Mutations in a nanobody designed against GroES

The surface covered by the modelled binder was a patch of β-strands and adjoining loops on the co-chaperonin GroES from Planctomycetota, where hydrophobic side chains lay among polar and charged ones. Nothing was measured in the laboratory; all structures and outcomes were computed.

Target sequence: MATATKKKKAKSGTKLQPLGDRVVLQREESEDKTAGGILLPDAAQDKPARGTIVSVGDGRLLEDGTRSELQVKTGDHVIFSSYAGETFTVNDDELLLMREDDILAVIED

Starting nanobody (VHH) sequence: QLQLVESGGGLVQAGGSMRLSCAASRNISLYSMGWHRQAPGKQRELVAKIFVTVTRYADSVKGRFTISRDNTKNTVYLQMNSLKVEDTAVYYCAAFNYENLNMYWGQGTQVTVSS

Residues were numbered sequentially along each chain, not by an antibody scheme, and belong to the binder unless marked as the target's. Each trial was built on and compared with the template, meaning the best design so far. The first template was the starting nanobody, which could not be placed reliably on the target.

Trial 1. The binder carrying V54R was predicted to match the template in binding. Exchanging a small hydrophobic side chain in CDR2 for a long, positive one left the binding mode unresolved, and the mutation was not kept.

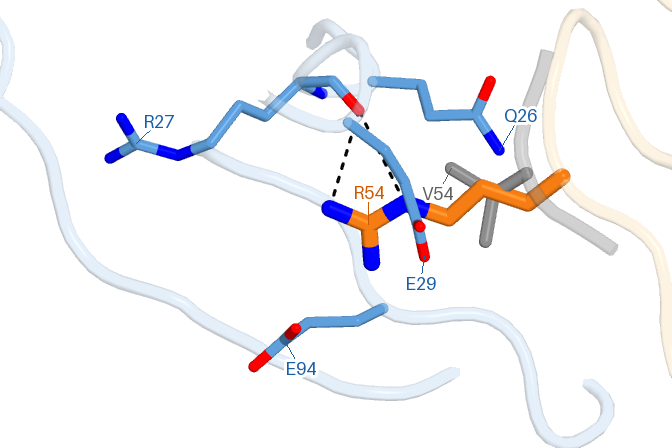
V54R with target Q26, R27, E29 and E94; in close-ups the old side chain is gray, the new one orange and target residues blue. Each close-up shows one of several predicted models, with close polar atoms joined by dashes; the text goes by what most predictions agree on, which may be fewer bonds.

Trial 2. N102D+M103R, compared with the template, produced equivalent predicted binding. These adjacent, opposite charges in CDR3 gave no dependable placement from which to read contacts, and the template stood.

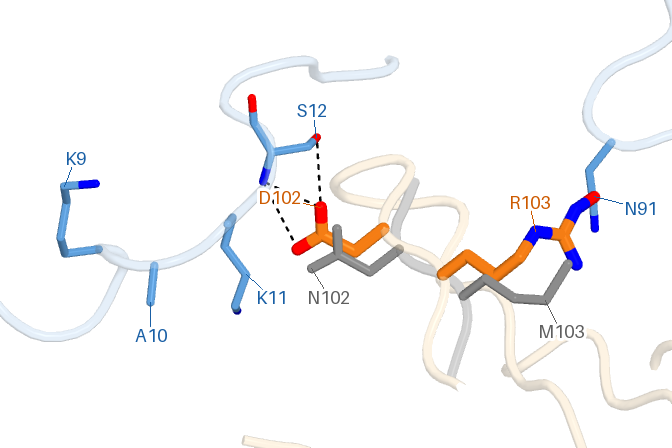
N102D+M103R with target K9, A10, K11, S12 and N91.

Trial 3. Adding N100D was expected to make little difference to binding. The nanobody's position was uncertain with either the amide or the acid at this CDR3 site, so the starting sequence remained the template.

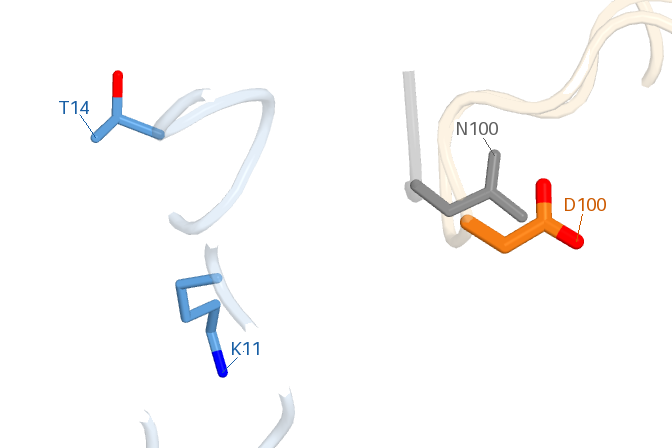
N100D with target K11 and T14.

Trial 4. V52I was a predicted gain for binding. A defined complex appeared, with I52 of CDR2 resting against target Q26 and T52. Isoleucine is one carbon larger than valine and may have filled the space over these strand residues better. This design became the template.

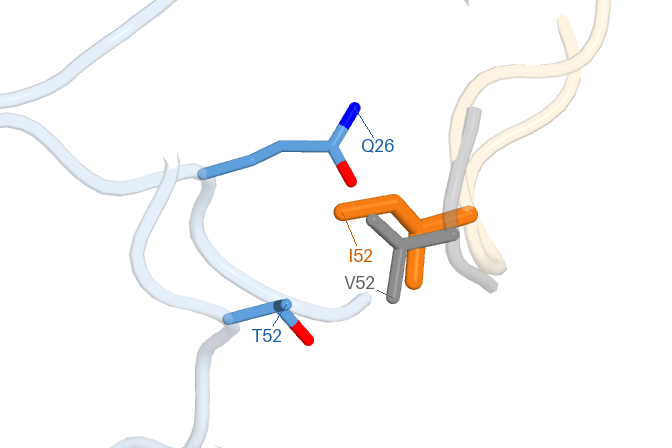
V52I with target Q26 and T52.

Trial 5. With T53I+A95G in place, predicted binding fell. T53 in CDR2 had grazed target Q26, E28 and E29, while A95 in CDR3 had no persistent contact; the mutant could no longer be placed reliably. Losing a hydroxyl beside polar residues, or loosening the base of CDR3 with glycine, could have been responsible. Both mutations were dropped.

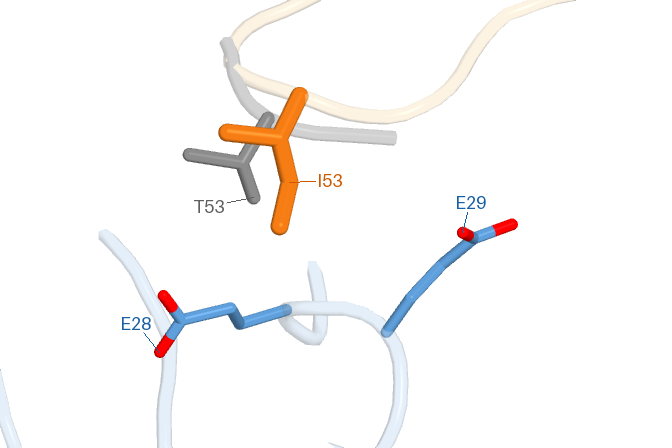
T53I with target E28 and E29.

Trial 6. The binder carrying R56K+N100D was predicted to outperform the template. In CDR2, R56 had only brushed target D92, whereas K56 hydrogen-bonded to its backbone. S32 in CDR1 also gained a hydrogen bond to target N91, while position 100 stayed in marginal contact with target T14. The contacts suggested that lysine fitted this acidic loop better, although its effect was not isolated. Both mutations were carried forward.

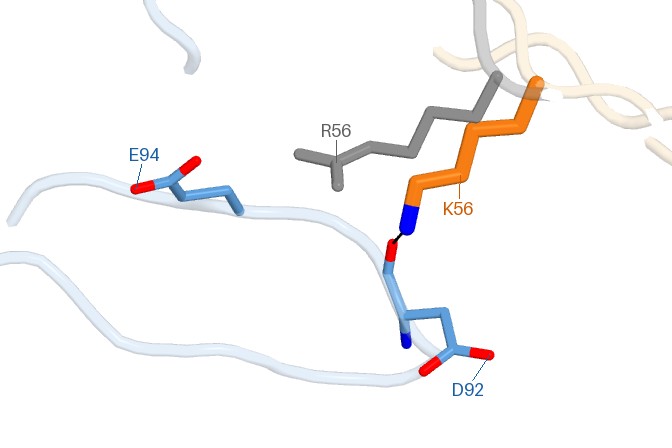
R56K with target D92 and E94.

Trial 7. S32M+E99L produced far looser predicted binding than the template. S32 had hydrogen-bonded to target N91 and D93, and E99 in CDR3 had lightly touched target K15; afterwards no reliable complex remained. Methionine's inability to replace the serine hydroxyl was a plausible cause, though the lost charge at 99 may also have mattered. Neither was kept.

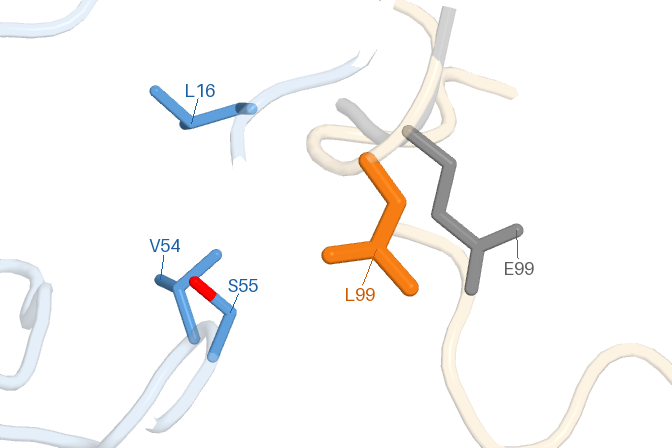
E99L with target L16, V54 and S55.

Trial 8. Adding I52V+E99D was expected to weaken binding. V52 still lay against target Q26 and T52, and D99 skimmed target T14 as well as K15, but S32 lost its hydrogen bond to target N91. The result agreed with the preference for isoleucine in trial 4, without excluding a cost from the shorter acid. The template was retained.

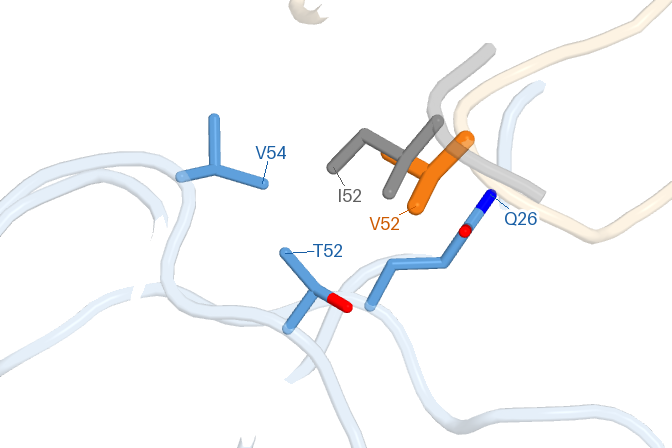
I52V with target Q26, T52 and V54.

Trial 9. Y31D+V54R counted as an improvement in predicted binding. R54 kept valine's contact with target Q26, reached target E29 and hydrogen-bonded to the backbone of target R27. Position 31 in CDR1 had no lasting contact before or after. Elsewhere, K49 gained a hydrogen bond to the backbone of target D92 and K56 a salt bridge to its side chain, while S32 lost its bond to target N91. Both mutations entered the template, with the credit undivided.

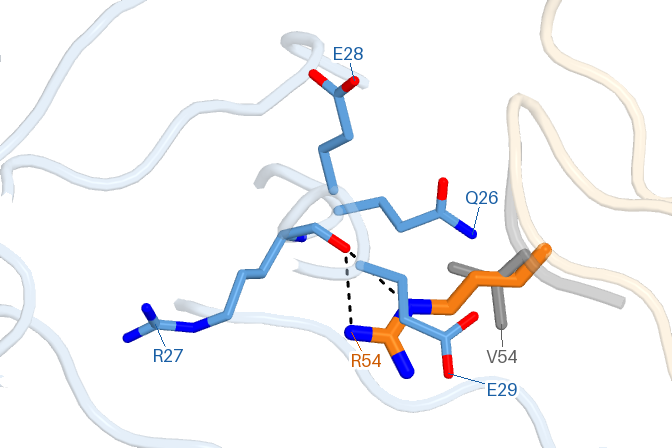
V54R with target Q26, R27, E28 and E29.

Trial 10. With F51G+L101Q in place, predicted binding fell sharply. F51 in CDR2 had packed against target Q26, D93 and L95 and bonded to Q26 through its backbone; glycine scarcely reached that glutamine. In CDR3, the packing of L101 on target T14, K15 and L16 gave way to glancing contacts. Y98 gained a hydrogen bond to target Q26, but K49, T53 and R54 each lost an interaction. One or both hydrophobic side chains probably served as anchors, and the pair was rejected.

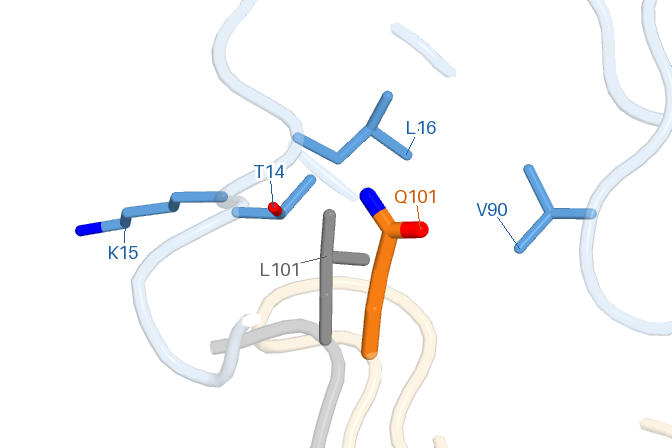
L101Q with target T14, K15, L16 and V90.

Trial 11. The binder carrying F51K+R54Q was predicted to underperform the template. K51 retained only the packing on target D93, and Q54 held target R27 and E29 but left Q26. The nanobody shifted, forming hydrogen bonds from I52 and Y98 to target Q26 and from E99 to target L16. These apparently did not offset the loss of aromatic packing, of the T53 backbone bond to target Q26, and of the K49 and K56 links to target D92. The template was unchanged.

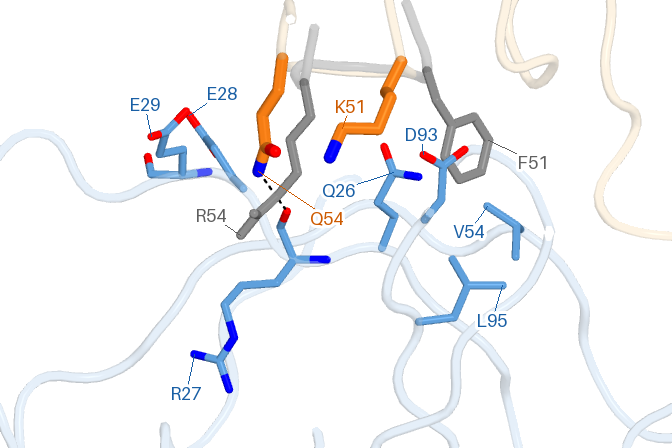
F51K+R54Q with target Q26, R27, E28, E29, V54, D93 and L95.

Trial 12. L30Q+M103Q produced much weaker predicted binding than the template. L30 in CDR1 had covered target T74 and G75, whereas Q30 met only T74, and F51 lost its packing on target Q26. Position 103 remained at the fringe of target N91. Leucine may have helped seat the neighbouring CDR2, although the two mutations were not separated. Both were discarded.

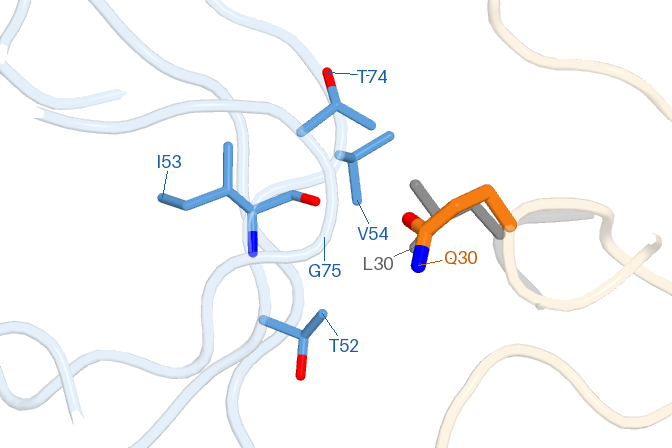
L30Q with target T52, I53, V54, T74 and G75.

Trial 13. Adding T53S+N97D was expected to tighten binding. Like threonine, S53 hydrogen-bonded to target Q26 through both backbone and side chain, and neither residue at 97 in CDR3 engaged the target consistently. The contacts therefore did not explain the gain. Both mutations were carried forward.

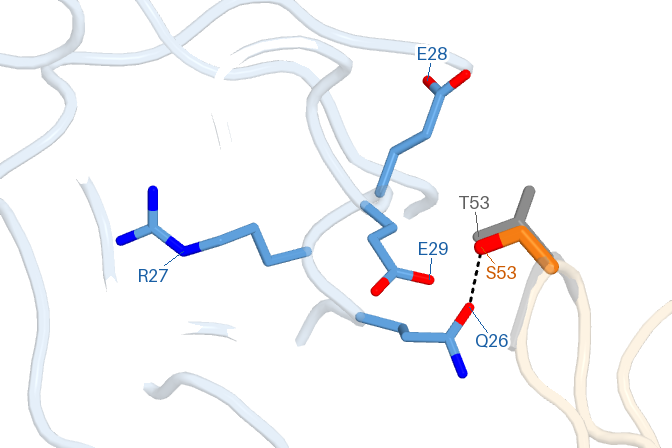
T53S with target Q26, R27, E28 and E29.

Trial 14. S53Y+L101Y was neutral for predicted binding. Y53 kept the backbone bond to target Q26 but traded the side-chain bond for bonds to target T52, spreading over target Q26 to E28, G51 and T52. Y101 added packing on target V90 and a bond to the backbone of target L16, and the E99 backbone bonded to target K15. The rings were accommodated, but their extra contacts brought no net benefit, and the template stood.

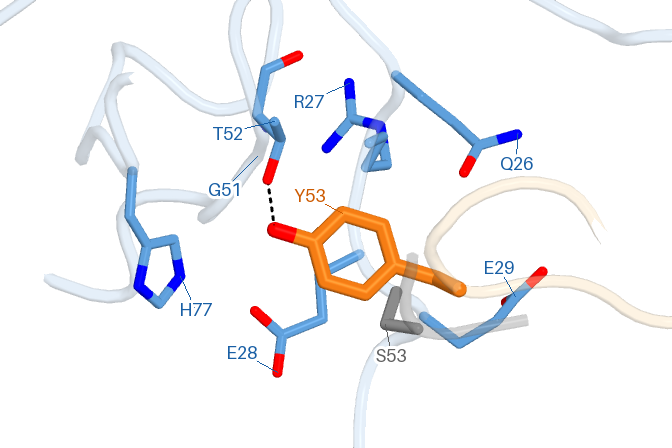
S53Y with target Q26, R27, E28, E29, G51 and T52.

Trial 15. With R54H+N102D in place, predicted binding stayed level. H54 preserved the contacts with target Q26 and R27, packed against target E29, and removed arginine's close approach to the like-charged target K33. D102 formed a salt bridge with target K11, where asparagine had no regular partner. These seemingly favorable changes did not account for the flat result, and neither mutation was adopted.

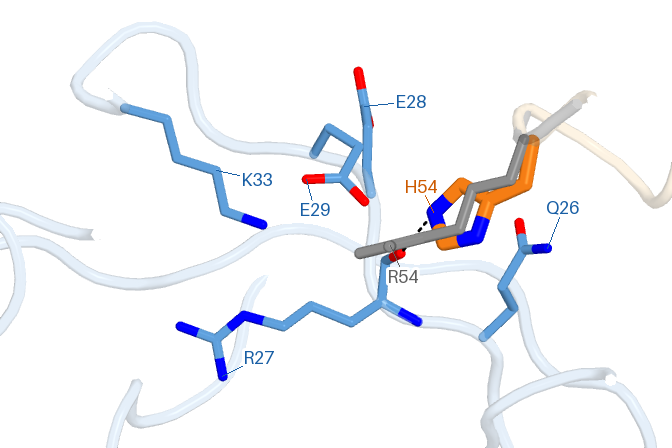
R54H with target Q26, R27, E28, E29 and K33.

Trial 16. The binder carrying L30Q+R54W was predicted to fall far short of the template. L30 had rested on target T74 and G75, and R54 had engaged target Q26 and R27, but the mutant had no well-defined position. A second large loss involving L30Q pointed to a need for leucine, though tryptophan may also have been too bulky. The pair was dropped.

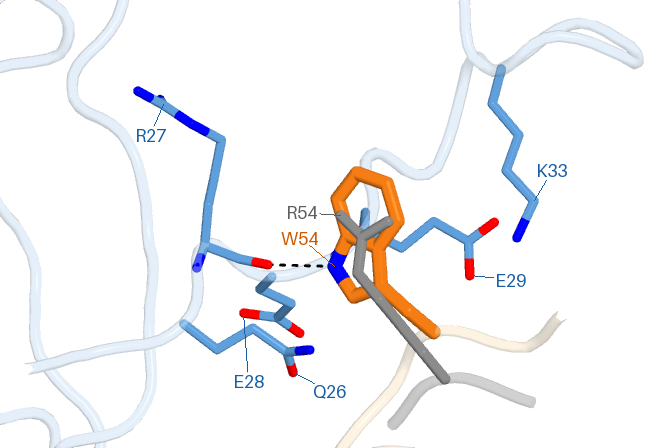
R54W with target Q26, R27, E28, E29 and K33.

Trial 17. N102A gave predicted binding equivalent to the template's. Neither asparagine nor alanine made sustained contact with the target, suggesting that the amide was dispensable. The template kept N102.

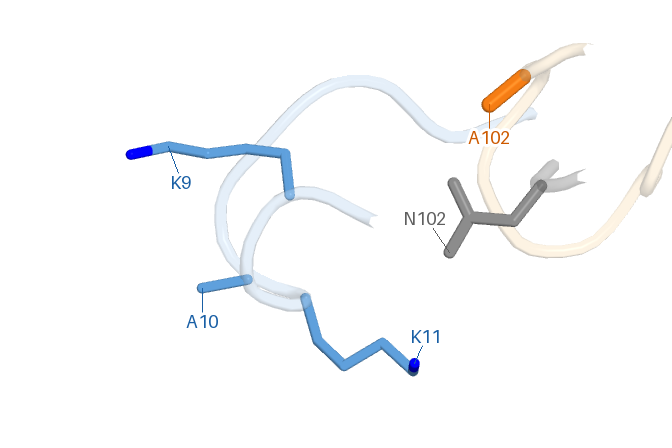
N102A with target K9, A10 and K11.

Trial 18. Adding E99W+N102E was expected to make binding weaker. W99 lay against target K15, where glutamate had only grazed target T14 and K15, and position 102 still had no stable partner. The contacts gave no clear cause, although removing an acid near a target lysine may have been costly. Neither mutation was kept.

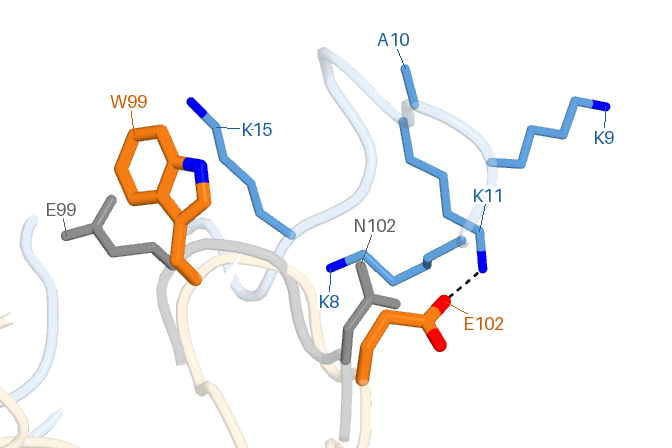
E99W+N102E with target K8, K9, A10, K11 and K15.

Trial 19. R54V+N102A was judged neutral for predicted binding. Binder V54 packed against target Q26 and E29, giving up both the bond to target R27 and the proximity to target K33, while A102 remained unengaged. Since N102A alone had been neutral, arginine appeared unnecessary in this background, and Y31D may have contributed in trial 9. The template was retained.

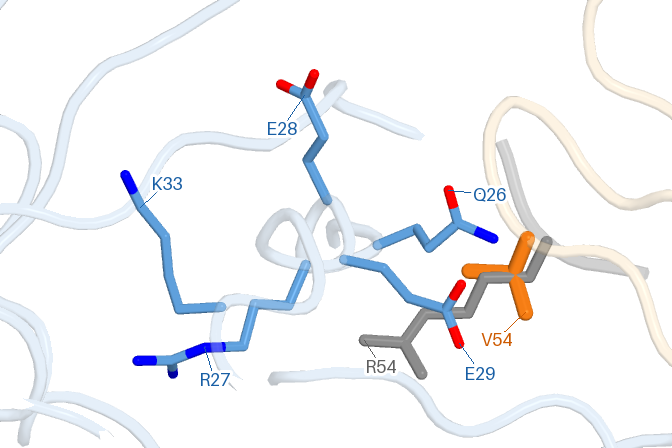
R54V with target Q26, R27, E28, E29 and K33.

The best design came from trial 13 and carried Y31D+V52I+T53S+V54R+R56K+N97D+N100D. It was predicted to bind far better than the starting nanobody, with moderate confidence in the modelled interface.

Final sequence: QLQLVESGGGLVQAGGSMRLSCAASRNISLDSMGWHRQAPGKQRELVAKIFISRTKYADSVKGRFTISRDNTKNTVYLQMNSLKVEDTAVYYCAAFDYEDLNMYWGQGTQVTVSS

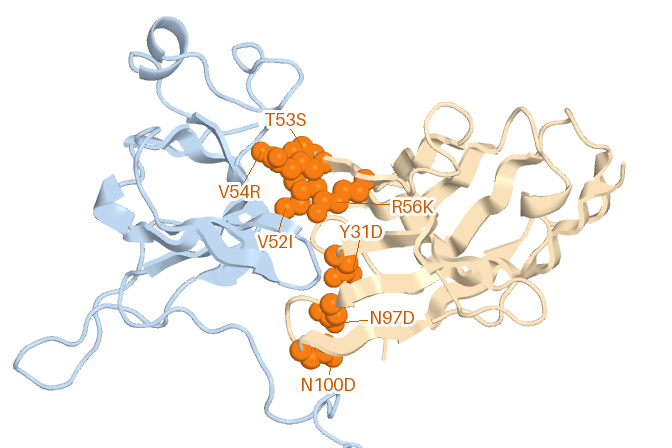
The final complex, with the target pale blue, the binder pale orange and side chains that differ from the start as orange spheres.

Overall, the predictions favored a CDR2 gathered around target Q26, with an aromatic F51, isoleucine rather than valine at 52, and a hydroxyl-bearing residue such as serine at 53. The target's N91 to D93 segment was matched by hydrogen-bond donors and positive charges, namely the small S32 and the lysines K49 and K56. Hydrophobic side chains completed the interface: L30 on target T74 and G75, and leucine or possibly tyrosine at 101 on target T14 to L16. F96 covered target V90 and N91, and Y98 covered target V54, V90, D93 and L95, although these two and K49 were never varied.

The predictions allowed arginine, histidine or valine at 54, and asparagine, alanine or aspartate at 102. They disfavored designs with glutamine at 30 or 101, glycine or lysine at 51, methionine at 32, isoleucine at 53, or a replacement for E99. Each of those warnings came from paired mutations, so none was established for a single residue.